Design review: a three-helix minibinder against a DUF4259 domain-containing protein

The target is a DUF4259 domain-containing protein from Micromonosporaceae, and the binder is a 70-residue minibinder. Everything here is computed, not measured: a prediction model, not an assay, supplies both the structures and the outcomes, and whether any of these designs binds in reality is unknown.

Target sequence: MSLFAKTSRCTICPVTCGEVLADLRTMATWHFGPFDNDDAVDWCSRLESAIGAARAAIVRDAMTVVTTQRTGFSDAEASEALAAAATVLQVMSGKADSRSGYAPRFLLETQDVAGTPELRALAVAALDAIVADGSPWRTRWMHDVEEDDAIDAVERMRSALDVGEC

Starting design: NDDMRERARVIGQAPYTEEERQEHIAYFRKVISLLQARLAAMGPGASEEDRQYTEDKLEQYQLMLEYAQQ

Predicted complex (target, then binder):
């Protein structure tokens, strides 16, 4: 029986596909949206499981990691910080982007996270760290056919956060 | 696989306006074309990892396009 029943069409041939064949998470990032990757989805699950003020702390802490470590953060930490910055933008606007199917819409039903000037400034700083040359996030997109679109999406998010408009 | 289909459905059938939907259909077609060109340019010496990643991404985007057109 295949250990990876949810893997693609090679699950029936375990010997040739016994090495997960890079199928472990064949598309850990499946679109350039801030929530369209495994790390962001897992982070959103942690956020959803938390209650009250702990949610604001989770959002703040994710962004603080990348702003204080500059180039020392991991790809996963970049994904979490990007999701947190997008979360700040969502709560500022009072709605999720209709094009973002994985956005943490559950936050719209509470006041647990607010788009304060502090969180907005932190989000802008986090996005600057994420998009900086040589960051793990830039490395993830290097040579991808979507590289320019991914960078452009982060820059548009930064612009929206910086001017306080949604 | 089931994860790939679900991700494609979520992205492809997001609650777009009709204008947004057409923009995303055009975007998905652009990405598909670029991935097909990349695969066609890969010679026998290209790494299997790069080939497989590109094929998986292509399949993902083809599913997104199918869902967006429904």
């Amino acid at each position: 029986m295949s250990l990876f029943a949810k893997t693609s069409r090679c699950t029936i041939c375990p010997v040739t596909c016994g090495e997960v064949l890079a199928d472990l998470r064949t598309m850990a990032t499946w679109h350039f949206g801030p929530f369209d990757n495994d790390d962001a989805v897992d982070w959103c699950s942690r956020l959803e499981s938390a209650i009250g003020a702990a949610r604001a702390a989770i959002v703040r802490d994710a962004m603080t990691v990348v702003t204080t470590q500059r180039t020392g953060f991991s790809d996963a930490e970049a994904s979490e910080a990007l999701a947190a910055a997008a979360t700040v933008l969502q709560v500022m606007s009072g709605k999720a982007d209709s094009r973002s199917g994985y956005a943490p819409r559950f936050l719209l039903e509470t006041q647990d996270v607010a788009g304060t000037p502090e969180l907005r400034a932190l989000a802008v700083a986090a996005l600057d760290a994420i998009v900086a040359d040589g960051s793990p996030w830039r490395t993830r997109w290097m040579h991808d056919v979507e590289e320019d679109d991914a960078i452009d999406a982060v820059e548009r998010m930064r612009s929206a956060l910086d001017v306080g408009e949604c | 696989n089931d994860d790939m289909r679900e991700r494609a459905r979520v992205i492809g059938q997001a609650p777009y306006t009709e204008e947004e939907r057409q923009e995303h259909i055009a975007y998905f077609r652009k990405v598909i074309s670029l991935l097909q060109a990349r695969l066609a340019a890969m010679g026998p010496g290209a790494s299997e990892e790069d080939r497989q990643y590109t094929e998986d991404k292509l399949e993902q985007y083809q599913l997104m396009l199918e869902y967006a057109q429904q």

The starting design is the first current lead. Its three helices sit on target loops around M27 to F32, S98 to Y102 and H143 to E146, and on the nearby helix residues D38 and D149. On binder helix 1, R7 pairs with target D38, while V10 and I11 cover W30, H31, G101 and Y102. The loop after it rests A14 and Y16 on R99. Helix 2 sets Y27, K30, V31, L34, L35 and R38 along the stretch from H143 to D149. Helix 3 brings Y53, D56, K57, Q60, Y61 and M64 to M27, W30, H31, D144 and E146. Each variant below carries two substitutions, tested together on the current lead.

1. K30R and R38E both fall on binder helix 2. In the lead, K30 forms a salt bridge with target D149, and R38 hydrogen-bonds to the backbone of H143 while resting on V145. The modeled complex suggests that the pair, versus the current lead, loosens binding to the target by a large margin, so the lead stays. R30 hardly reaches D149, and E38 makes only marginal contact with H143 and V145. A likely factor is charge: E38 puts an acidic group near the target's own acidic D144.

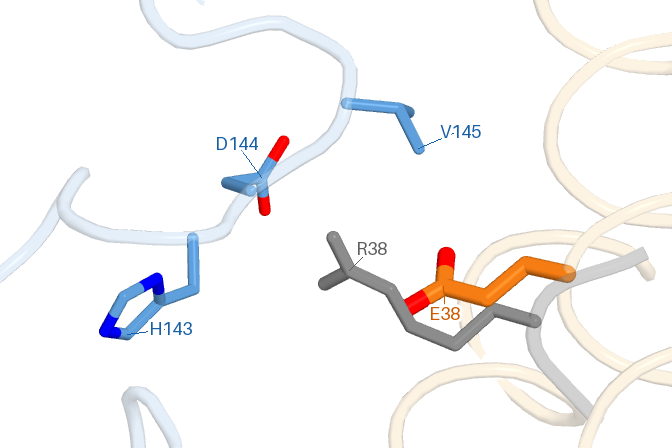
Binder R38E near target residues H143, D144 and V145, with the old side chain in gray, the new one in orange and the target in blue. Dashes in these pictures mark polar contacts in a single prediction; the text goes by what most predictions agree on, which may be fewer bonds.

2. D3E lengthens an acidic side chain on helix 1 that has no steady target contact. K30L replaces the helix 2 lysine that pairs with D149. Judged against the current lead, this variant's predicted hold on the target is much looser, and the lead is kept. The model gives no reliable pose, so new contacts cannot be read. Leucine carries no charge, however, and cannot replace the salt bridge to D149.

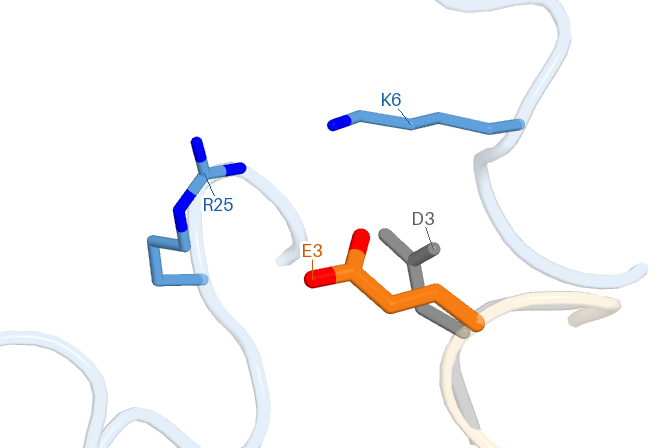
Binder D3E, with the variant laid onto the earlier design's pose, near target residues K6 and R25.

3. K30G removes the whole side chain that pairs with D149. D56M, on helix 3, replaces an aspartate that rests on target M27. The variant is likely to bind the target far less avidly than the current lead, which remains in place. G30 touches nothing steadily, whereas M56 gains T26 and keeps M27. The added nonpolar contact evidently does not make up for the rest, and the lost charge at position 30 is a plausible part of the cost.

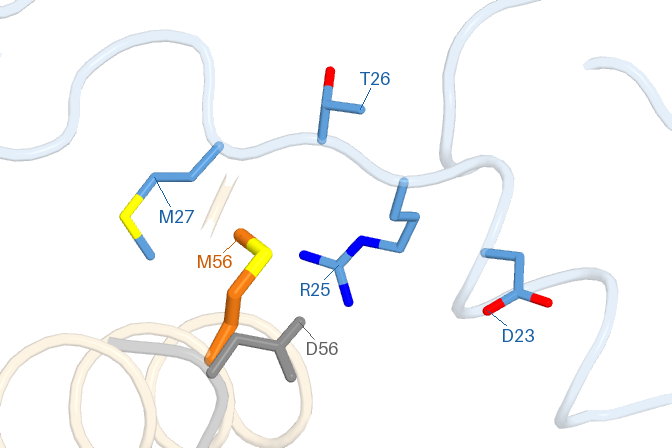
Binder D56M near target residues D23, R25, T26 and M27.

4. R7A and I11K sit one turn apart on helix 1. R7 hydrogen-bonds to the backbone of M27, rests on W30 and pairs with D38; I11 covers W30, H31 and Y102. In summary, for R7A with I11K and predicted binding to the target, the direction is steeply downward, and the lead stands. The pose shifts, and K11 takes over the old R7 contacts, including the D38 salt bridge. V10 loses G101 and Y102, and Y16 loses R99. Restoring the charge pair is not enough here, perhaps because nonpolar cover is lost around it.

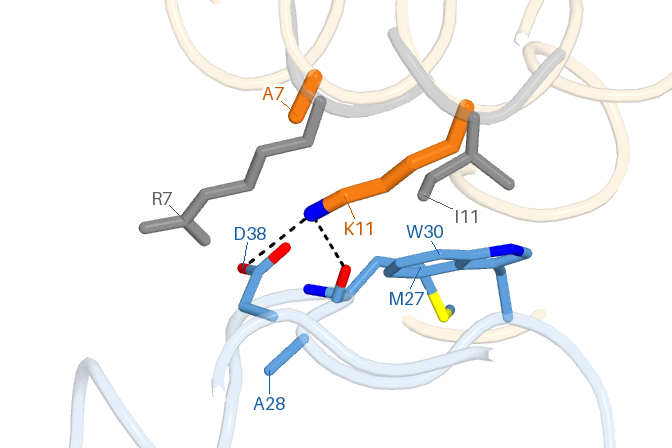
Binder I11K and R7A, with the old binder laid onto the new pose, near target residues M27, A28, W30 and D38.

5. M4I changes a helix 1 residue that only grazes T26. R38P replaces the helix 2 arginine that bonds to the backbone of H143 and rests on V145. Predicted binding by this variant trails that of the current lead by a wide margin, and the lead is unchanged. I4 now rests on T26, but P38 has no steady contact, and I11 and M64 lose Y102 and W30 respectively. Proline fits poorly within helices and has no charge to offer, which may account for some of the loss.

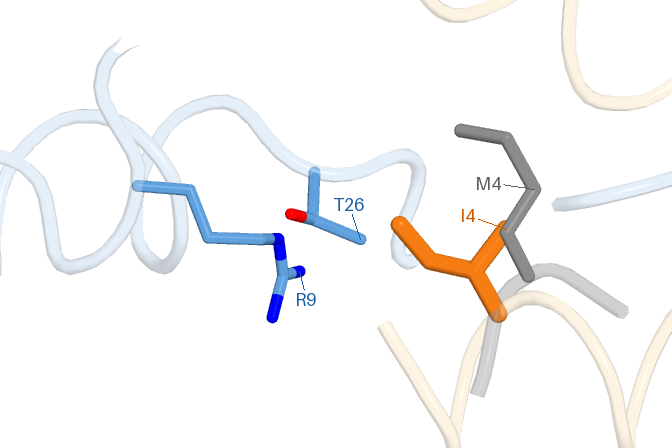
Binder M4I near target residues R9 and T26.

6. E6S shortens a helix 1 side chain that lies at the edge of Y102. D56E adds length to the helix 3 aspartate resting on M27. The modeled complex suggests that the two together, versus the current lead, loosen binding to the target, a plain rather than a large drop. The lead stays. S6 still only grazes Y102, and E56 loses most of its contact with M27. I11 also leaves Y102, and M64 leaves W30. The longer acid may simply fit less well, though E6S could share the blame.

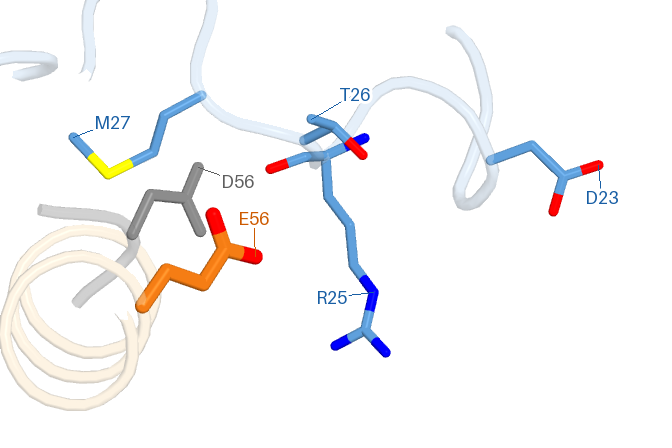
Binder D56E near target residues D23, R25, T26 and M27.

7. Y27A strips the aromatic ring from a helix 2 residue that rests on H31, F32, E146 and D149 and hydrogen-bonds to the last two. E59Y, on helix 3, changes a residue with no steady contact. Judged against the current lead, the variant's predicted hold on the target is far looser, and the lead is retained. No pose is reliable enough to interpret. Alanine can supply neither the ring nor the side-chain hydrogen bonds, a probable handicap.

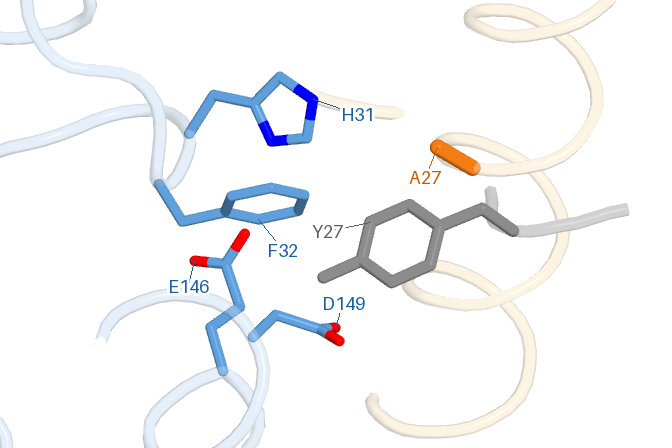
Binder Y27A near target residues H31, F32, E146 and D149.

8. D3E again alters a helix 1 residue without steady contact, and D56E again lengthens the aspartate on M27, this time without E6S. The variant is likely to bind the target less avidly than the current lead, which carries on. E56 now rests on both T26 and M27, and Y61 gains H31, while I11 loses Y102. The contacts do not clearly explain the decline, since position 56 touches more than before.

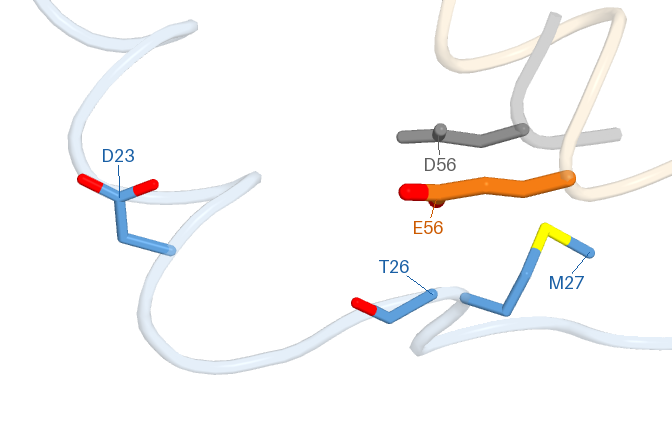
Binder D56E near target residues D23, T26 and M27.

9. R7F and I11N return to helix 1, replacing the arginine that pairs with D38 and the isoleucine that covers W30, H31 and Y102. In summary, for R7F with I11N and predicted binding to the target, the direction is strongly downward, so the lead holds its place. The model settles on no trustworthy pose. Phenylalanine cannot pair with D38, and asparagine puts a polar group where a nonpolar one had been; either could contribute.

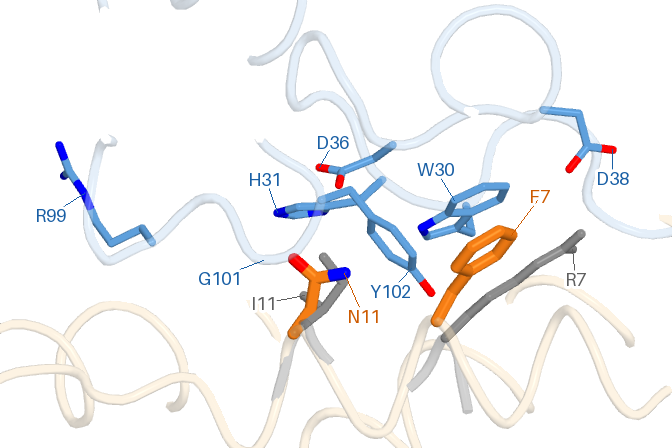
Binder R7F and I11N, with the variant laid onto the earlier design's pose, near target residues W30, H31, D36, D38, R99, G101 and Y102.

10. R7D reverses the charge facing D38. V31Y, on helix 2, replaces a valine that rests on E146 with a larger aromatic residue. Predicted binding by this variant resembles that of the current lead, and the lead is not replaced. D7 sits near the like-charged D38 but hydrogen-bonds to Y102. Y31 reaches H31, F32, V145 and E146 and bonds to D149, while Y27 gives up its contacts with H31 and E146. The gains from the new ring may offset the charge clash.

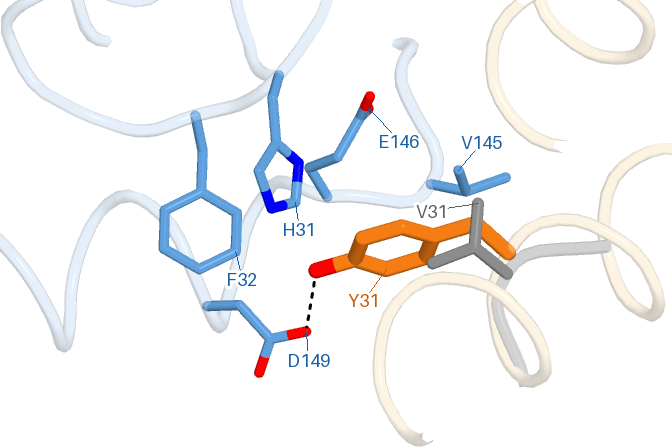
Binder V31Y near target residues H31, F32, V145, E146 and D149.

11. V10A and I11V both trim nonpolar side chains on helix 1. V10 rests on G101 and Y102, and I11 on W30, H31 and Y102. The modeled complex suggests that the pair, versus the current lead, loosens binding to the target, by a plain margin. The lead remains. A10 keeps only Y102 and V11 only H31, and M64 also loses W30. Smaller side chains leave less nonpolar surface to bury, which fits the result.

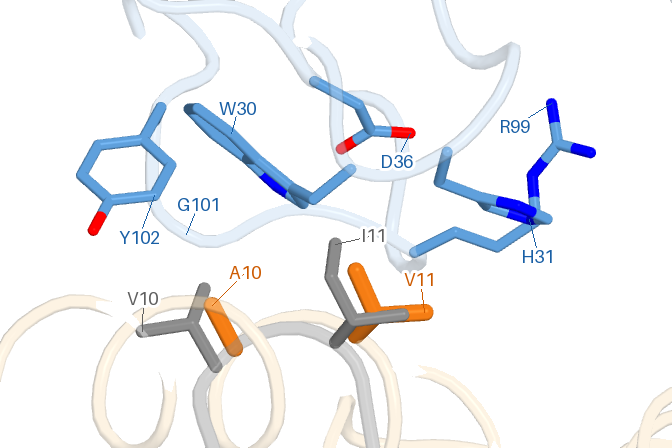
Binder I11V and V10A near target residues W30, H31, D36, R99, G101 and Y102.

12. L34Y enlarges a helix 2 leucine that rests on V145. Y61L, on helix 3, replaces a tyrosine that hydrogen-bonds to H31 and E146 and rests on E146. Judged against the current lead, the variant's predicted hold on the target is much looser, and the lead stays put. No dependable pose emerges. Leucine at position 61 cannot make the tyrosine's side-chain hydrogen bonds, a likely contributor, though L34Y is not cleared.

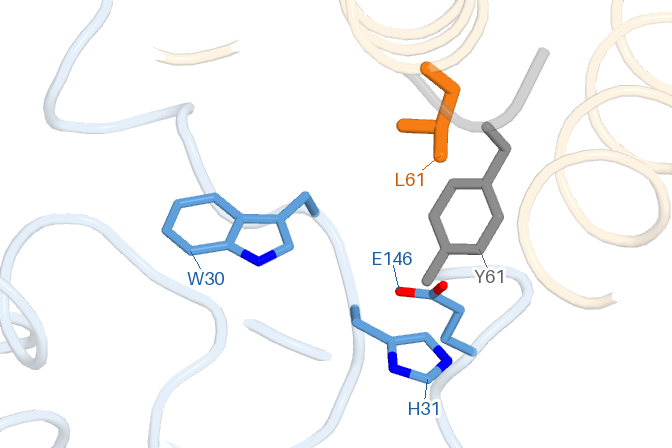
Binder Y61L near target residues W30, H31 and E146.

13. R38K keeps a positive charge at the helix 2 position that bonds to the backbone of H143. Q60F, on helix 3, puts an aromatic ring in place of a glutamine resting on W30. The variant is likely to bind the target more avidly than the current lead and becomes the new lead, carrying both substitutions. The pose shifts: F60 reaches L24, M27 and W30, M4 gains L24 and M27, and N1 hydrogen-bonds to T26. K38 touches H143 and V145 only lightly. Added nonpolar contact from F60 is the probable source, though the two changes are not separated.

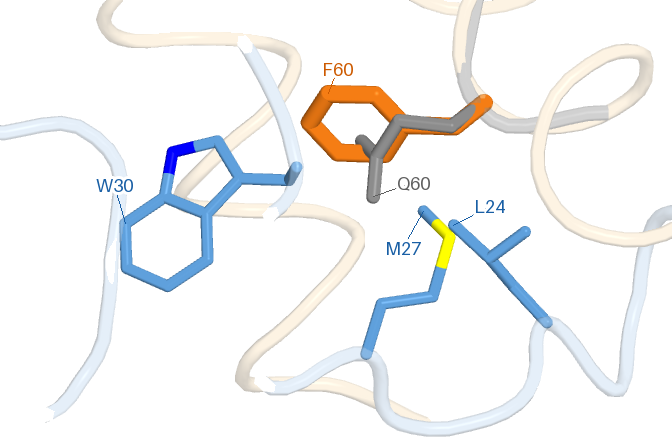
Binder Q60F, with the old binder laid onto the new pose, near target residues L24, M27 and W30.

14. L35H, on helix 2, makes a nonpolar residue resting on V145 more polar. R51F, on helix 3, alters a residue with no steady contact. In summary, for L35H with R51F and predicted binding to the target, the direction is sharply downward, and the lead from variant 13 stays. H35 still rests on V145 and F51 touches nothing steadily, but the binder adopts a different pose. Histidine's polarity may suit this nonpolar spot poorly.

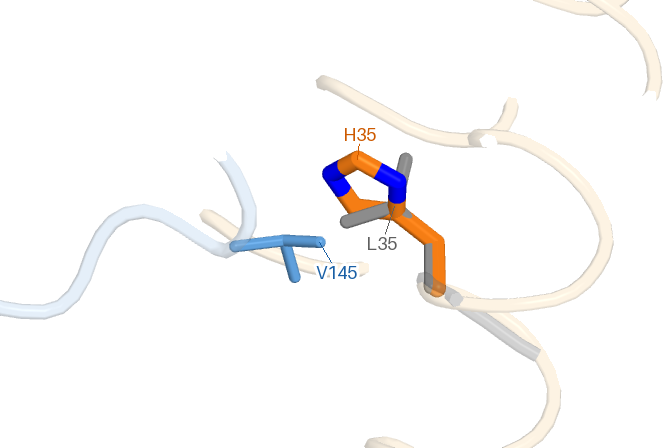
Binder L35H, with the old binder laid onto the new pose, near target residue V145.

15. L35M keeps position 35 nonpolar, and R51N shortens the contact-free helix 3 arginine. Predicted binding by this variant trails that of the current lead by a large margin, and the lead is kept. M35 still rests on V145. The pose shifts, N1 loses its hydrogen bond to T26, and M4 loses L24 and T26, while I11, E20 and Y27 gain contacts. These mixed changes do not explain so large a drop.

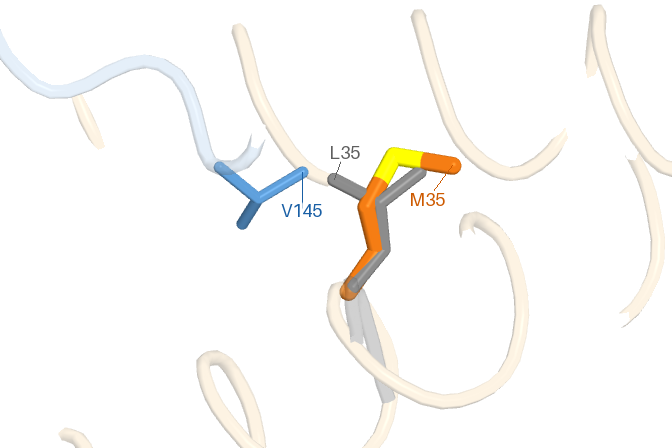
Binder L35M, with the old binder laid onto the new pose, near target residue V145.

16. D3I replaces a helix 1 acid with a nonpolar residue, and E66Q neutralizes an acid on helix 3. Neither old residue has a steady target contact. The modeled complex suggests that the pair, versus the current lead, tightens binding to the target, so this variant becomes the new lead with both substitutions. I3 only brushes Y102, Q66 still touches nothing steadily, and R7 gains a hydrogen bond to Y102. The contacts explain little of the gain; both changes remove negative charge, but whether that matters is unclear.

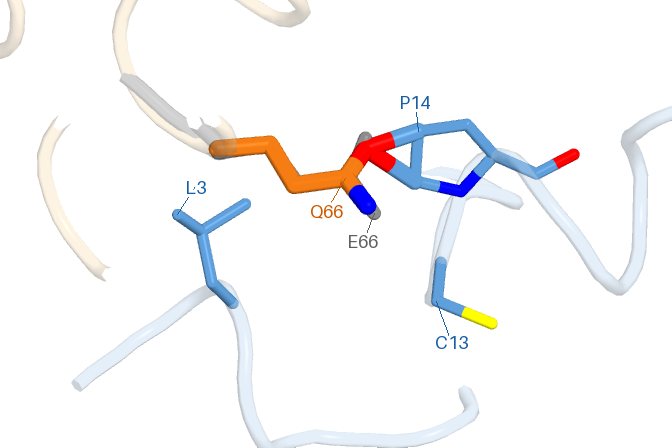
Binder E66Q, with the old binder laid onto the new pose, near target residues L3, C13 and P14.

17. P15I changes the loop residue resting on S98. K57M, on helix 3, replaces a lysine that forms salt bridges with D144 and E146. Judged against the current lead, the variant's predicted hold on the target is far looser, and the lead stands. The pose is too uncertain to read. Methionine cannot form either salt bridge, which probably hurts, although P15I may also contribute.

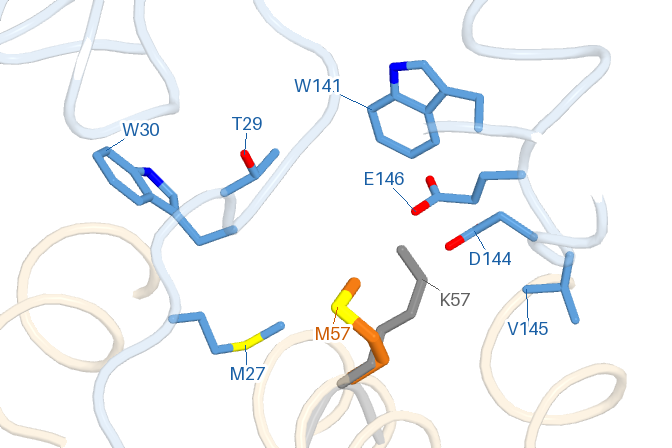
Binder K57M, with the variant laid onto the earlier design's pose, near target residues M27, T29, W30, W141, D144, V145 and E146.

The overall best is the variant 16 design, which carries R38K, Q60F, D3I and E66Q and is predicted to bind better than the start.

Final design: NDIMRERARVIGQAPYTEEERQEHIAYFRKVISLLQAKLAAMGPGASEEDRQYTEDKLEFYQLMLQYAQQ

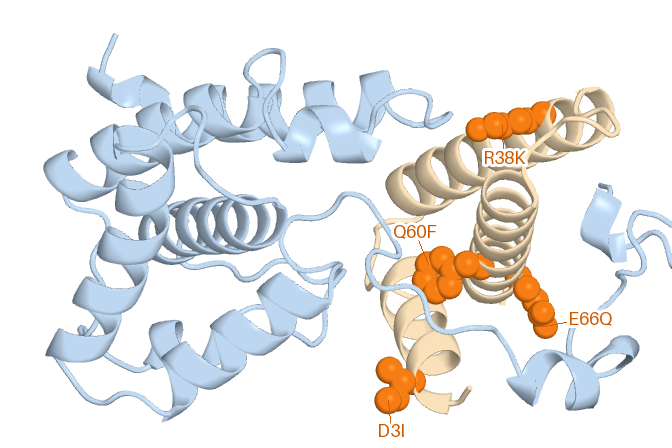
The whole final complex, with the target in pale blue, the binder in pale orange and the side chains that differ from the start as orange spheres.

What this target wants from a binder

The predictions favor positive charge opposite the target's acidic patch. Lysine at binder position 30 faces D149, and arginine, leucine and glycine there all accompany large losses. Lysine at 57 faces D144 and E146. Position 38, beside the backbone of H143, appears to want a basic residue: lysine features in an improved design, while glutamate and proline appear in much weaker ones.

Around L24, M27 and W30, they favor nonpolar and aromatic cover, with phenylalanine at 60 the clearest example. I11 is best left as a bulky nonpolar residue, since lysine, asparagine and valine all come with losses. Tyrosines at 27 and 61 combine a ring with hydrogen bonds to E146, and the variants that remove them fare badly. Leucine at 35 also looks worth keeping, though its neighbor in those tests, R51, changes each time. Aspartate at 56, which pairs with R25 in the final model, is favored over glutamate or methionine.

Arginine at 7 pairs with D38, but its importance is less certain, because aspartate there breaks even alongside V31Y. The things to avoid are losing the basic residues that face D149, D144 and E146, placing acid at 38, and trimming or polarizing the nonpolar cover at 11. Since every variant pairs two substitutions, these lessons remain predictions about combinations, and single changes would be the natural way to test them.